# Side-chain replacements in a minibinder against a Vibrio DUF3024 protein

A loop tyrosine, set between a glutamine and an aspartate, marks one edge of the site studied here on a DUF3024 domain-containing protein from Vibrio. All structures and changes in affinity below are computed predictions, and none has been measured.

Target sequence: MKLSEIERHQIIKLATEACCSRNHNVSVDLGKAEFELSDTGVEFYRTCFKLDSKQADHRCLVAKILVRQNAWTLLVAHRDQYDMFEGWHTHPSIDSLGTQLHQLIKEVESDPQGLIW

Starting binder, 70 residues: NIRRRLFRRYARIYIPFLRLYKALRRILFQLYRQNDPRLRRRIRRLLRRYRYARREAFFYRELARYYSRQ

The two are predicted to dock like this:
């Protein structure tokens, strides 16, 4: 299901504010928060820079929010003990987070359970 | 197989550093959330340990990945 133009603008506004908030409040040494639009939602990344450099070293996909059947959902990237990507899992608190985009982006921004970043 | 032995050796080295790196990152995120100026020295000390653990973890991970390829 493809995003509408209104949905695209809403995602850009909310995700920009969320990533800017994190990058202002937390040292980017812990990973710069970034996002990219997709056809069905938004993907969030942690960008790690090489030490003593502004050059990006690598980028970790950490979460995505997508729309399916008229509802938004939040998926969290899971990695194994070797830090290899293992798959996407629905956020464990999804039932209490709601299905609206702004609620899910607020969870990504604050990450109070430490499951995302 | 020498490549598999080197892979296991470097994996044993990087896993503890990776665990430390992740633990320090979670602690630092929680300290930053508190937004408390009294924590600035503690955050600075933990950031130094975090940078060290990150450097070691990713260096040995790249070595392990090099030897995992056949």
């Amino acid at each position: 299901m493809k995003l509408s133009e209104i949905e695209r603008h809403q995602i850009i506004k909310l995700a920009t504010e969320a990533c800017c908030s994190r990058n202002h409040n937390v040292s980017v040494d812990l990973g710069k928060a970034e996002f990219e639009l997709s056809d069905t939602g938004v993907e969030f990344y942690r960008t790690c820079f090489k030490l003593d450099s502004k050059q990006a070293d690598h980028r970790c996909l950490v979460a995505k929010i997508l729309v399916r059947q008229n509802a938004w959902t939040l998926l969290v990237a899971h990695r194994d003990q070797y830090d290899m990507f293992e798959g996407w899992h629905t956020h464990p608190s999804i039932d209490s987070l709601g299905t609206q985009l702004h609620q899910l982006i607020k969870e990504v921004e604050s990450d109070p359970q430490g499951l995302i970043w | 197989n020498i490549r598999r032995r080197l892979f296991r050796r470097y994996a044993r080295i990087y896993i503890p550093f990776l665990r430390l790196y992740k633990a320090l990152r979670r602690i630092l995120f929680q300290l930053y959330r508190q937004n408390d100026p009294r924590l600035r020295r503690r955050i600075r000390r933990l950031l130094r340990r975090y940078r060290y653990a990150r450097r070691e973890a990713f260096f040995y991970r790249e070595l392990a990945r090099y030897y995992s390829r056949q």

That tyrosine is the target's Tyr82. The binder's first helix meets it with Tyr14, Ile15 and Leu18, then runs past the target's Asp83, Leu30 and Val26. The second helix faces the target's Asp29, Leu51 and His58. Each mutant carries one or more binder replacements and is compared with the template, the best design up to that point.

## 1. L28F

With L28F, predicted affinity is lower. The binder's Leu28, in the first helix, rests against the target's Leu30. Phenylalanine keeps that contact, but the binder's Tyr32, a turn away, loses the target's Val26. The larger ring may crowd its neighbour. The starting design remains the template.

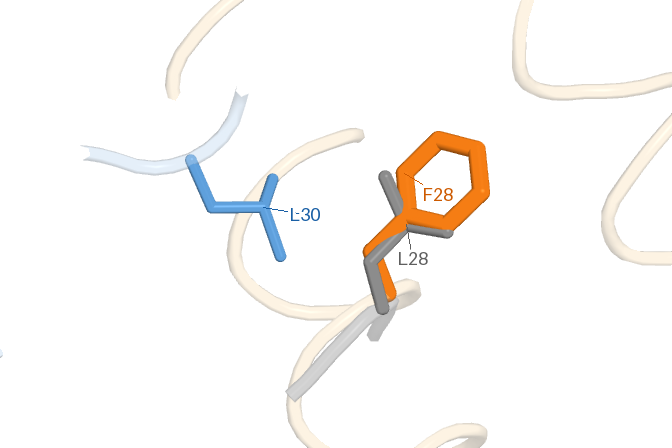
Position 28 in L28F beside the target's Leu30, with the old side chain gray, the new one orange and target residues blue. Dashes in these pictures mark polar contacts in a single prediction; the discussion ignores those that don't recur across predictions.

## 2. L28Y

L28Y makes predicted affinity fall sharply, and it is not kept. The mutant cannot be placed reliably on the target, so there are no new contacts to read. Tyrosine adds a hydroxyl to an already bulky ring, which plausibly suits the target's nonpolar Leu30 even less.

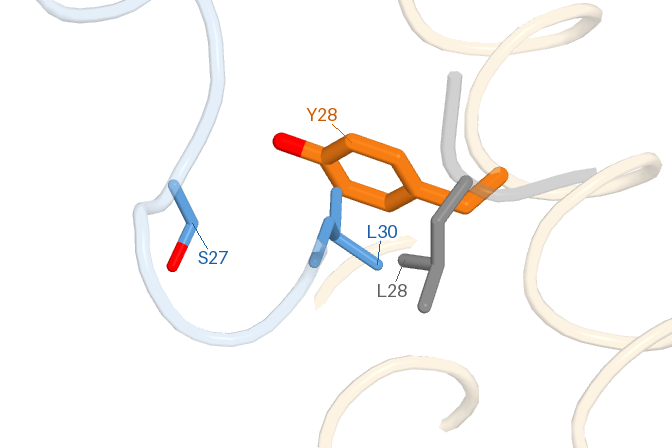
L28Y shown with the target's Ser27 and Leu30.

## 3. Y14L+R55Y

For Y14L+R55Y, predicted affinity is much lower. In the template, the binder's Tyr14 lies against the target's Tyr82 and hydrogen bonds to its backbone, while Arg55 in the second helix leans on the target's Leu51. The mutant has no dependable pose, and either replacement could be responsible. Both are dropped.

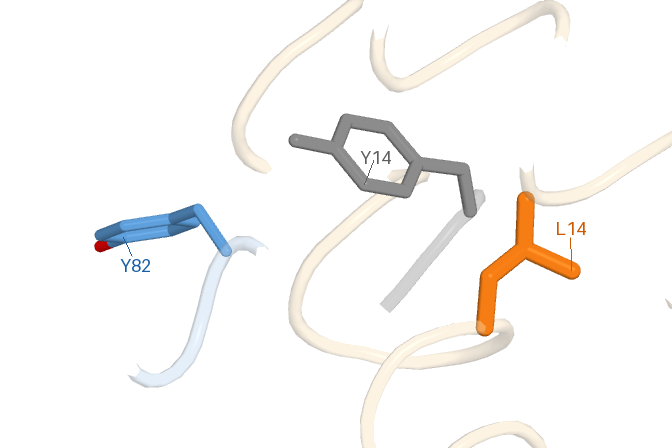
Y14L next to the target's Tyr82.

## 4. Y14R+R55I

Predicted affinity falls steeply with Y14R+R55I, and the template stands. Again the binder's position is unresolved. Like mutant 3, this one removes both the ring facing the target's Tyr82 and the long side chain beside its Leu51. At least one of those features seems to matter.

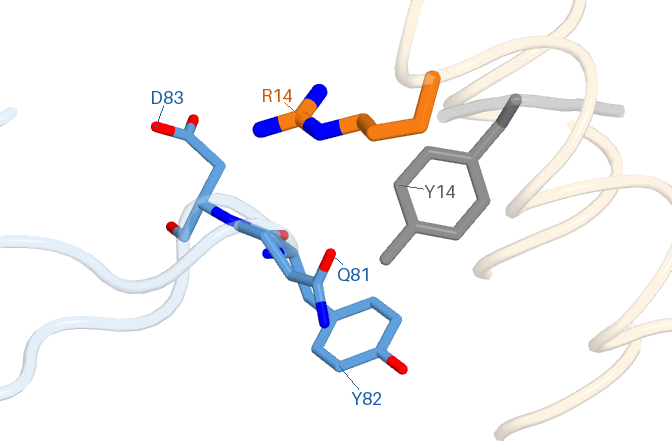
Y14R, laid onto the template's pose, with the target's Gln81, Tyr82 and Asp83.

## 5. R65F

R65F raises predicted affinity. Near the end of the second helix, the binder's Arg65 only grazes the target's Met84, whereas phenylalanine settles against it. An aromatic ring is a natural partner for methionine's nonpolar side chain, which probably explains the gain. This mutant becomes the template.

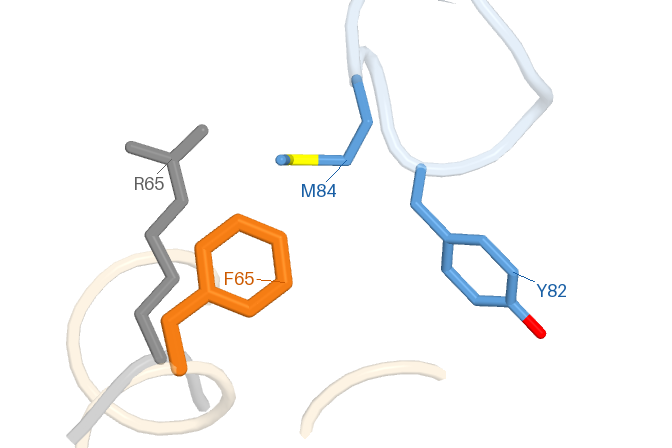
R65F with the target's Tyr82 and Met84.

## 6. R19K

R19K leaves predicted affinity about the same. The binder's Arg19, in the first helix, just brushes the target's Gln81, and lysine makes no lasting contact. The charge is preserved and the lost contact is marginal, so little appears to be at stake. The template keeps arginine.

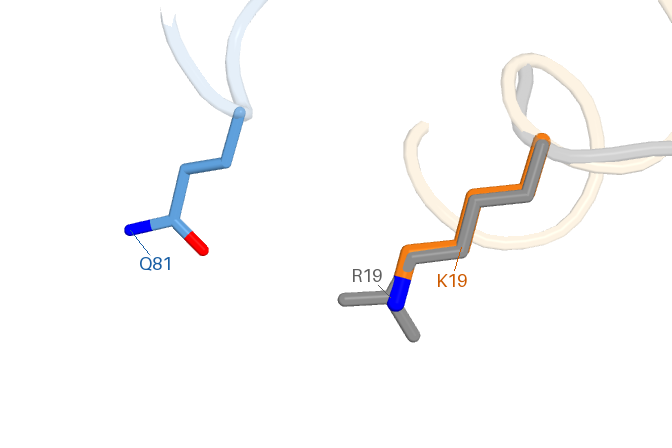
R19K near the target's Gln81.

## 7. R25I+R26F

Under R25I+R26F, predicted affinity is far lower, and neither replacement is kept. The binder's Arg25 lies along the target's Leu30 and Arg46 and hydrogen bonds to the backbone of Trp117; its neighbour Arg26 only skims the target's Gln113. No trustworthy pose emerges. Isoleucine would relieve the like-charge pairing with Arg46 but lacks arginine's reach and polar tip, a possible cause that cannot be separated from R26F.

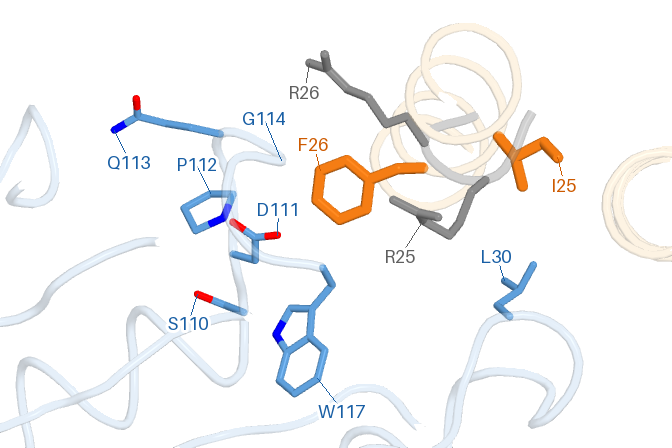
R25I+R26F, laid onto the template's pose, with the target's Leu30, Ser110 through Gly114, and Trp117.

## 8. R19Q+Y32W

R19Q+Y32W lowers predicted affinity and is set aside. The binder's Tyr32 covers the target's Val26, Ser27 and Leu30, but tryptophan retains only Ser27. Gln19 gives up the faint touch on the target's Gln81. Elsewhere, the binder's Arg54 loses its hydrogen bond to the target's Phe49 backbone, and the binder's Arg33 and Glu62 approach like charges, the target's Arg22 and Asp57. Since position 19 contributes little contact, tryptophan is the likelier cause.

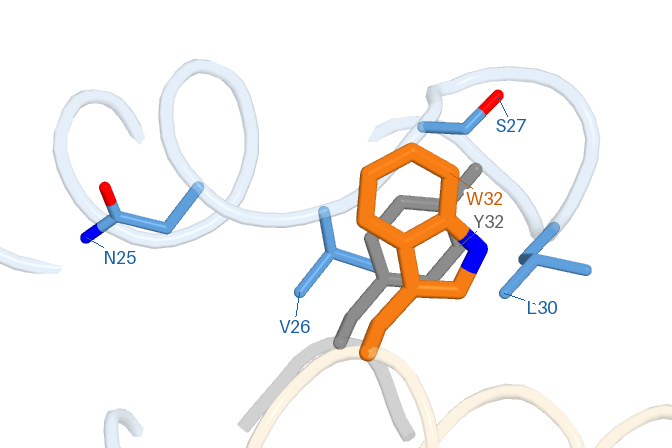
Y32W with the target's Asn25, Val26, Ser27 and Leu30.

## 9. L18N+E62D

Predicted affinity rises with L18N+E62D. The binder's Leu18 presses against the target's Asp83, while asparagine only lightly meets Gln81 and Asp83. Neither residue at binder position 62 has a stable contact. A polar amide may suit the neighbouring carboxylate better than leucine, though the replacements are not tested apart.

Elsewhere, the binder's Phe58 and Arg61 gain packing and a salt bridge, respectively, with the target's Asp57, and the binder's Gln30 bonds to the target's Pro112 backbone. The binder's Arg54 loses the Phe49 backbone, and its Phe65 leaves Met84. This mutant is the new template.

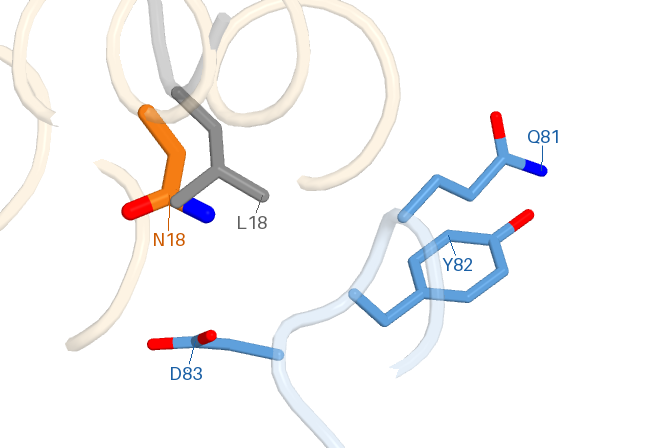
L18N with the target's Gln81, Tyr82 and Asp83.

## 10. F29V+Y32K+F58Q

With F29V+Y32K+F58Q, predicted affinity falls. The binder's Val29 keeps the target's Val26 and Leu30 but, unlike phenylalanine, misses Trp117. Lys32 holds only the target's Leu30, and Gln58 gains a hydrogen bond to the target's Asp57 while losing His58. Contacts with the target's Pro112 also disappear. The new bond seemingly cannot repay the combined loss of aromatic surface, and the template is unchanged.

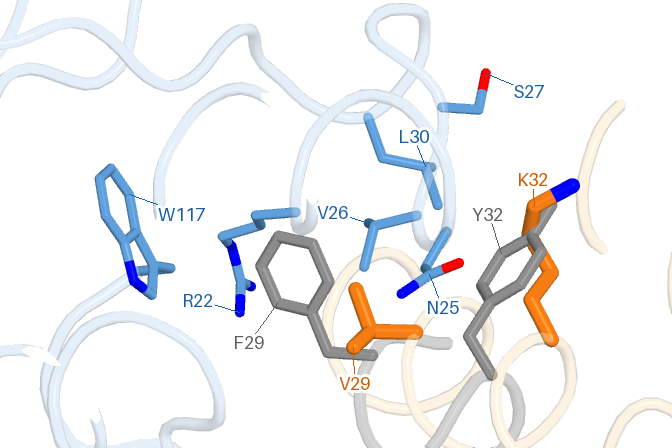
F29V and Y32K among the target's Arg22, Asn25, Val26, Ser27, Leu30 and Trp117.

## 11. K22R+R33Q+R54A

K22R+R33Q+R54A has lower predicted affinity and is not adopted. At binder position 22, arginine preserves the salt bridge to the target's Asp83 and adds a hydrogen bond to the Asp80 backbone. The binder's Gln33 still bonds to the target's Ser110 backbone but loses Pro112. Ala54 gives up both the target's Asp29 backbone and Leu51. That truncation is the most obvious suspect, although it is not isolated.

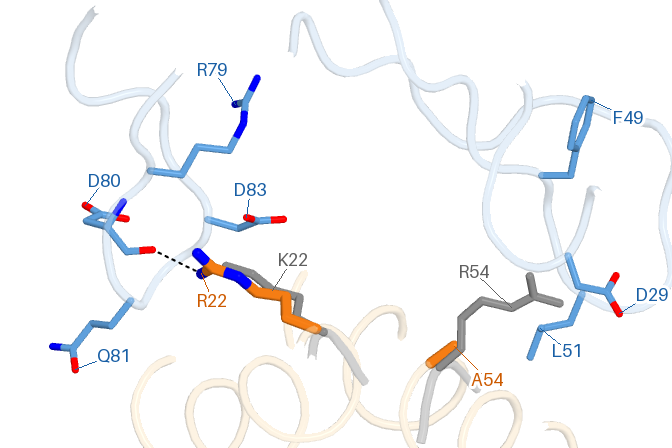
K22R and R54A with the target's Asp29, Phe49, Leu51, Arg79, Asp80, Gln81 and Asp83.

## 12. R25Y+Y50E+F58R

Predicted affinity is much lower for R25Y+Y50E+F58R, so the template stays. The binder's Tyr25 still meets the target's Leu30 and Arg46, without the like charge. Glu50, however, loses tyrosine's packing against the target's Asp29 and Leu30 and its bond to the Asp29 backbone. The binder's Arg58 keeps the target's His58 but not Asp57. Repulsion between Glu50 and Asp29 may contribute, but the whole binder shifts, which blurs any attribution.

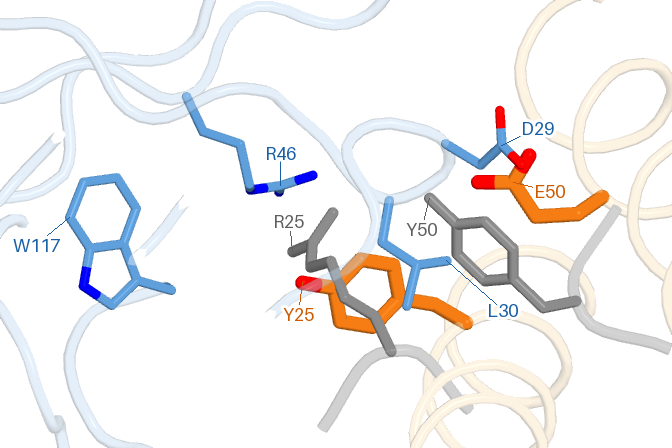
R25Y and Y50E with the target's Asp29, Leu30, Arg46 and Trp117.

## 13. F29W+L47F

F29W+L47F leaves predicted affinity essentially level. The binder's Trp29 keeps the target's Val26 and trades Leu30 and Trp117 for Arg22. In the second helix, Phe47 spreads over the target's Ser27, Asp29 and Leu30, where leucine only grazes Leu30. Contacts with the target's Pro112 and a hydrogen bond to its His58 are lost. Gains and losses appear to cancel, and the template is retained.

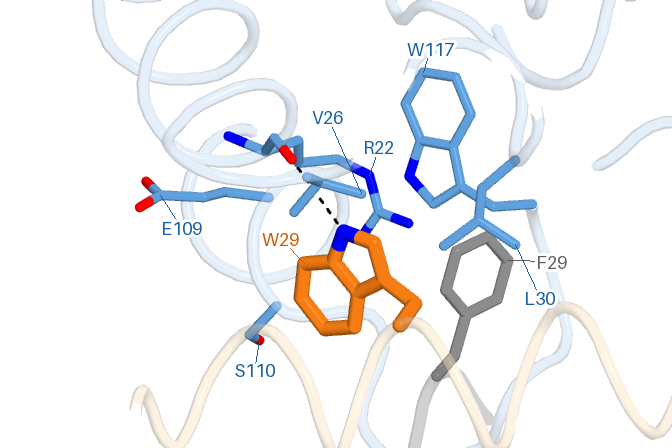
F29W with the target's Arg22, Val26, Leu30, Glu109, Ser110 and Trp117.

## 14. L28Y

On the current template, L28Y again makes predicted affinity fall sharply and is discarded. This time a pose is available, with tyrosine still against the target's Leu30. The binder gains contacts with the target's Gly114 and Asn25, but loses Trp117 packing and hydrogen bonds to the Tyr82 and Pro112 backbones. Such scattered changes suggest that a ring here disturbs the seating of the first helix.

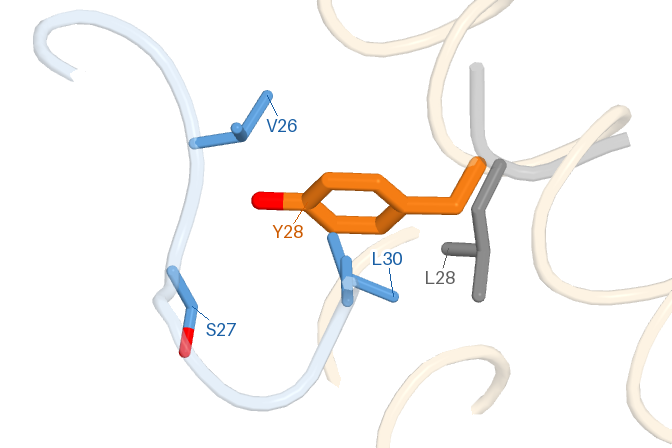
L28Y beside the target's Val26, Ser27 and Leu30.

## 15. Y14F+I15V+R54K

Y14F+I15V+R54K gives higher predicted affinity. The binder's Phe14 stays against the target's Tyr82 without the backbone hydrogen bond, suggesting that the ring matters more than the hydroxyl. Val15 keeps isoleucine's contacts with the target's Gln81 and Tyr82. Lys54 holds the target's Leu51 and Asp29 backbone and restores the bond to the Phe49 backbone; its compact amine may fit well between these carbonyls.

Meanwhile, the binder's Phe29 trades the target's Leu30 and Trp117 for Arg22, and the Pro112 hydrogen bond goes. No single replacement can be credited, and all pass into the template.

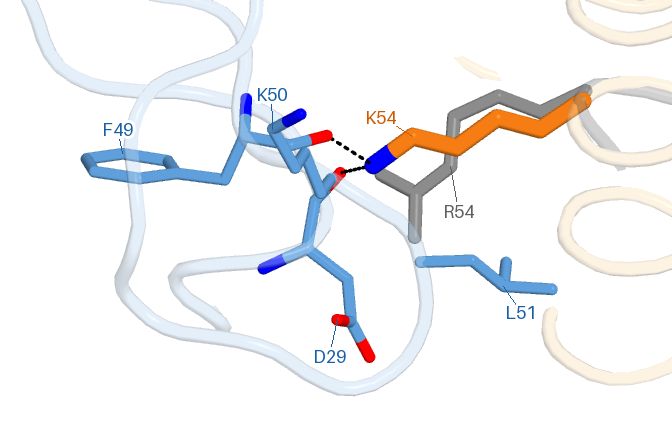
R54K with the target's Asp29, Phe49, Lys50 and Leu51.

## 16. F58D

F58D lowers predicted affinity, and phenylalanine stays. The binder's Phe58 lies against the target's Asp57, whereas aspartate only brushes the target's Lys50. The binder's Arg61 loses its salt bridge to Asp57, its Lys54 the Asp29 backbone, and its Tyr32 the Ser27 contact. Losing the ring probably loosens this region, and a negative charge near Asp57 may add to the cost.

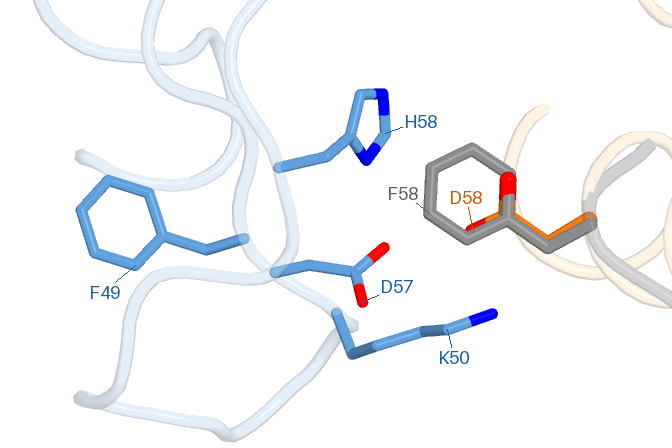
F58D with the target's Phe49, Lys50, Asp57 and His58.

## 17. R33K+K54I+R55K

Predicted affinity falls a long way with R33K+K54I+R55K, and none of it is carried forward. In the template, the binder's Arg33 only skims the target's Ser21, Arg22 and Glu109, while Lys54 and Arg55 both lean on its Leu51. The mutant's placement is uncertain. Isoleucine cannot make lysine's side-chain hydrogen bonds, so K54I is a plausible cause, though the milder replacements may contribute.

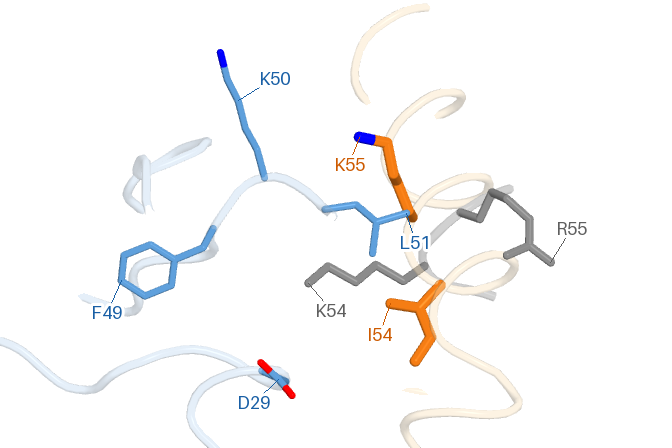
K54I and R55K with the target's Asp29, Phe49, Lys50 and Leu51.

## 18. Y21F+R25Y+R33Y

For Y21F+R25Y+R33Y, predicted affinity is far lower, and the template holds. No reliable complex is obtained. The binder's Tyr21 has only slight contact with the target's Cys48, and Arg33 is similarly peripheral, whereas Arg25 engages the target's Leu30, Arg46 and Trp117. Every mutant lacking Arg25 fares badly, which points to that residue, though it is never replaced alone.

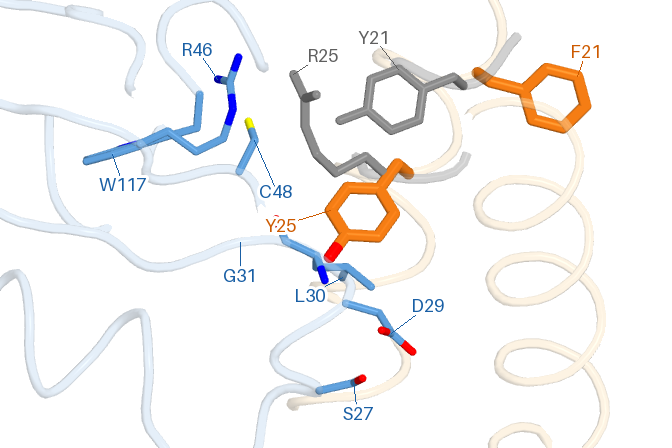
R25Y and Y21F, laid onto the template's pose, with the target's Ser27, Asp29, Leu30, Gly31, Arg46, Cys48 and Trp117.

## The resulting design

The best design is mutant 15, carrying Y14F+I15V+L18N+R54K+E62D+R65F. Its predicted affinity is much higher than that of the starting binder, and its interface is modelled with confidence.

Final sequence: NIRRRLFRRYARIFVPFNRLYKALRRILFQLYRQNDPRLRRRIRRLLRRYRYAKREAFFYRDLAFYYSRQ

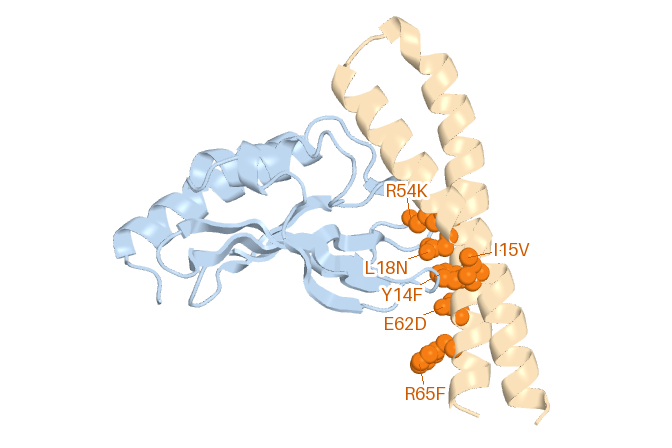
The whole final complex, with the target pale blue, the binder pale orange and side chains that differ from the start as orange spheres.

## What this target wants

Around the target's Tyr82, the predictions favor nonpolar cover from the binder's Ala11, Val15 and an aromatic ring at 14. The adjacent Asp83 takes polar partners, with a hydrogen bond from Asn18 and a salt bridge from Lys22 in the final model.

At the target's Val26 and Leu30, they favor leucine at binder position 28, an aromatic at 29 and tyrosine at 32 and 50. The binder's Arg25 appears worth keeping despite the target's nearby Arg46, and Arg26 bonds to the target's Gly114 backbone.

Along the second helix, they favor long, positive side chains. The binder's Arg51 pairs with the target's Asp29 and Asp52, Lys54 bonds to the Asp29 and Phe49 backbones, and both join Arg55 around the target's Leu51. The binder's Phe58 and Arg61 share the target's Asp57. Phenylalanine at 65 helps when introduced, though its Met84 contact does not persist.

The clearest things to avoid, according to the predictions, are a ring at binder position 28 and aspartate at 58. Combined replacements also argue, less directly, against removing Arg25, losing the ring at 14, putting tryptophan or lysine at 32, placing an acid at 50, or leaving 54 without a hydrogen bond donor.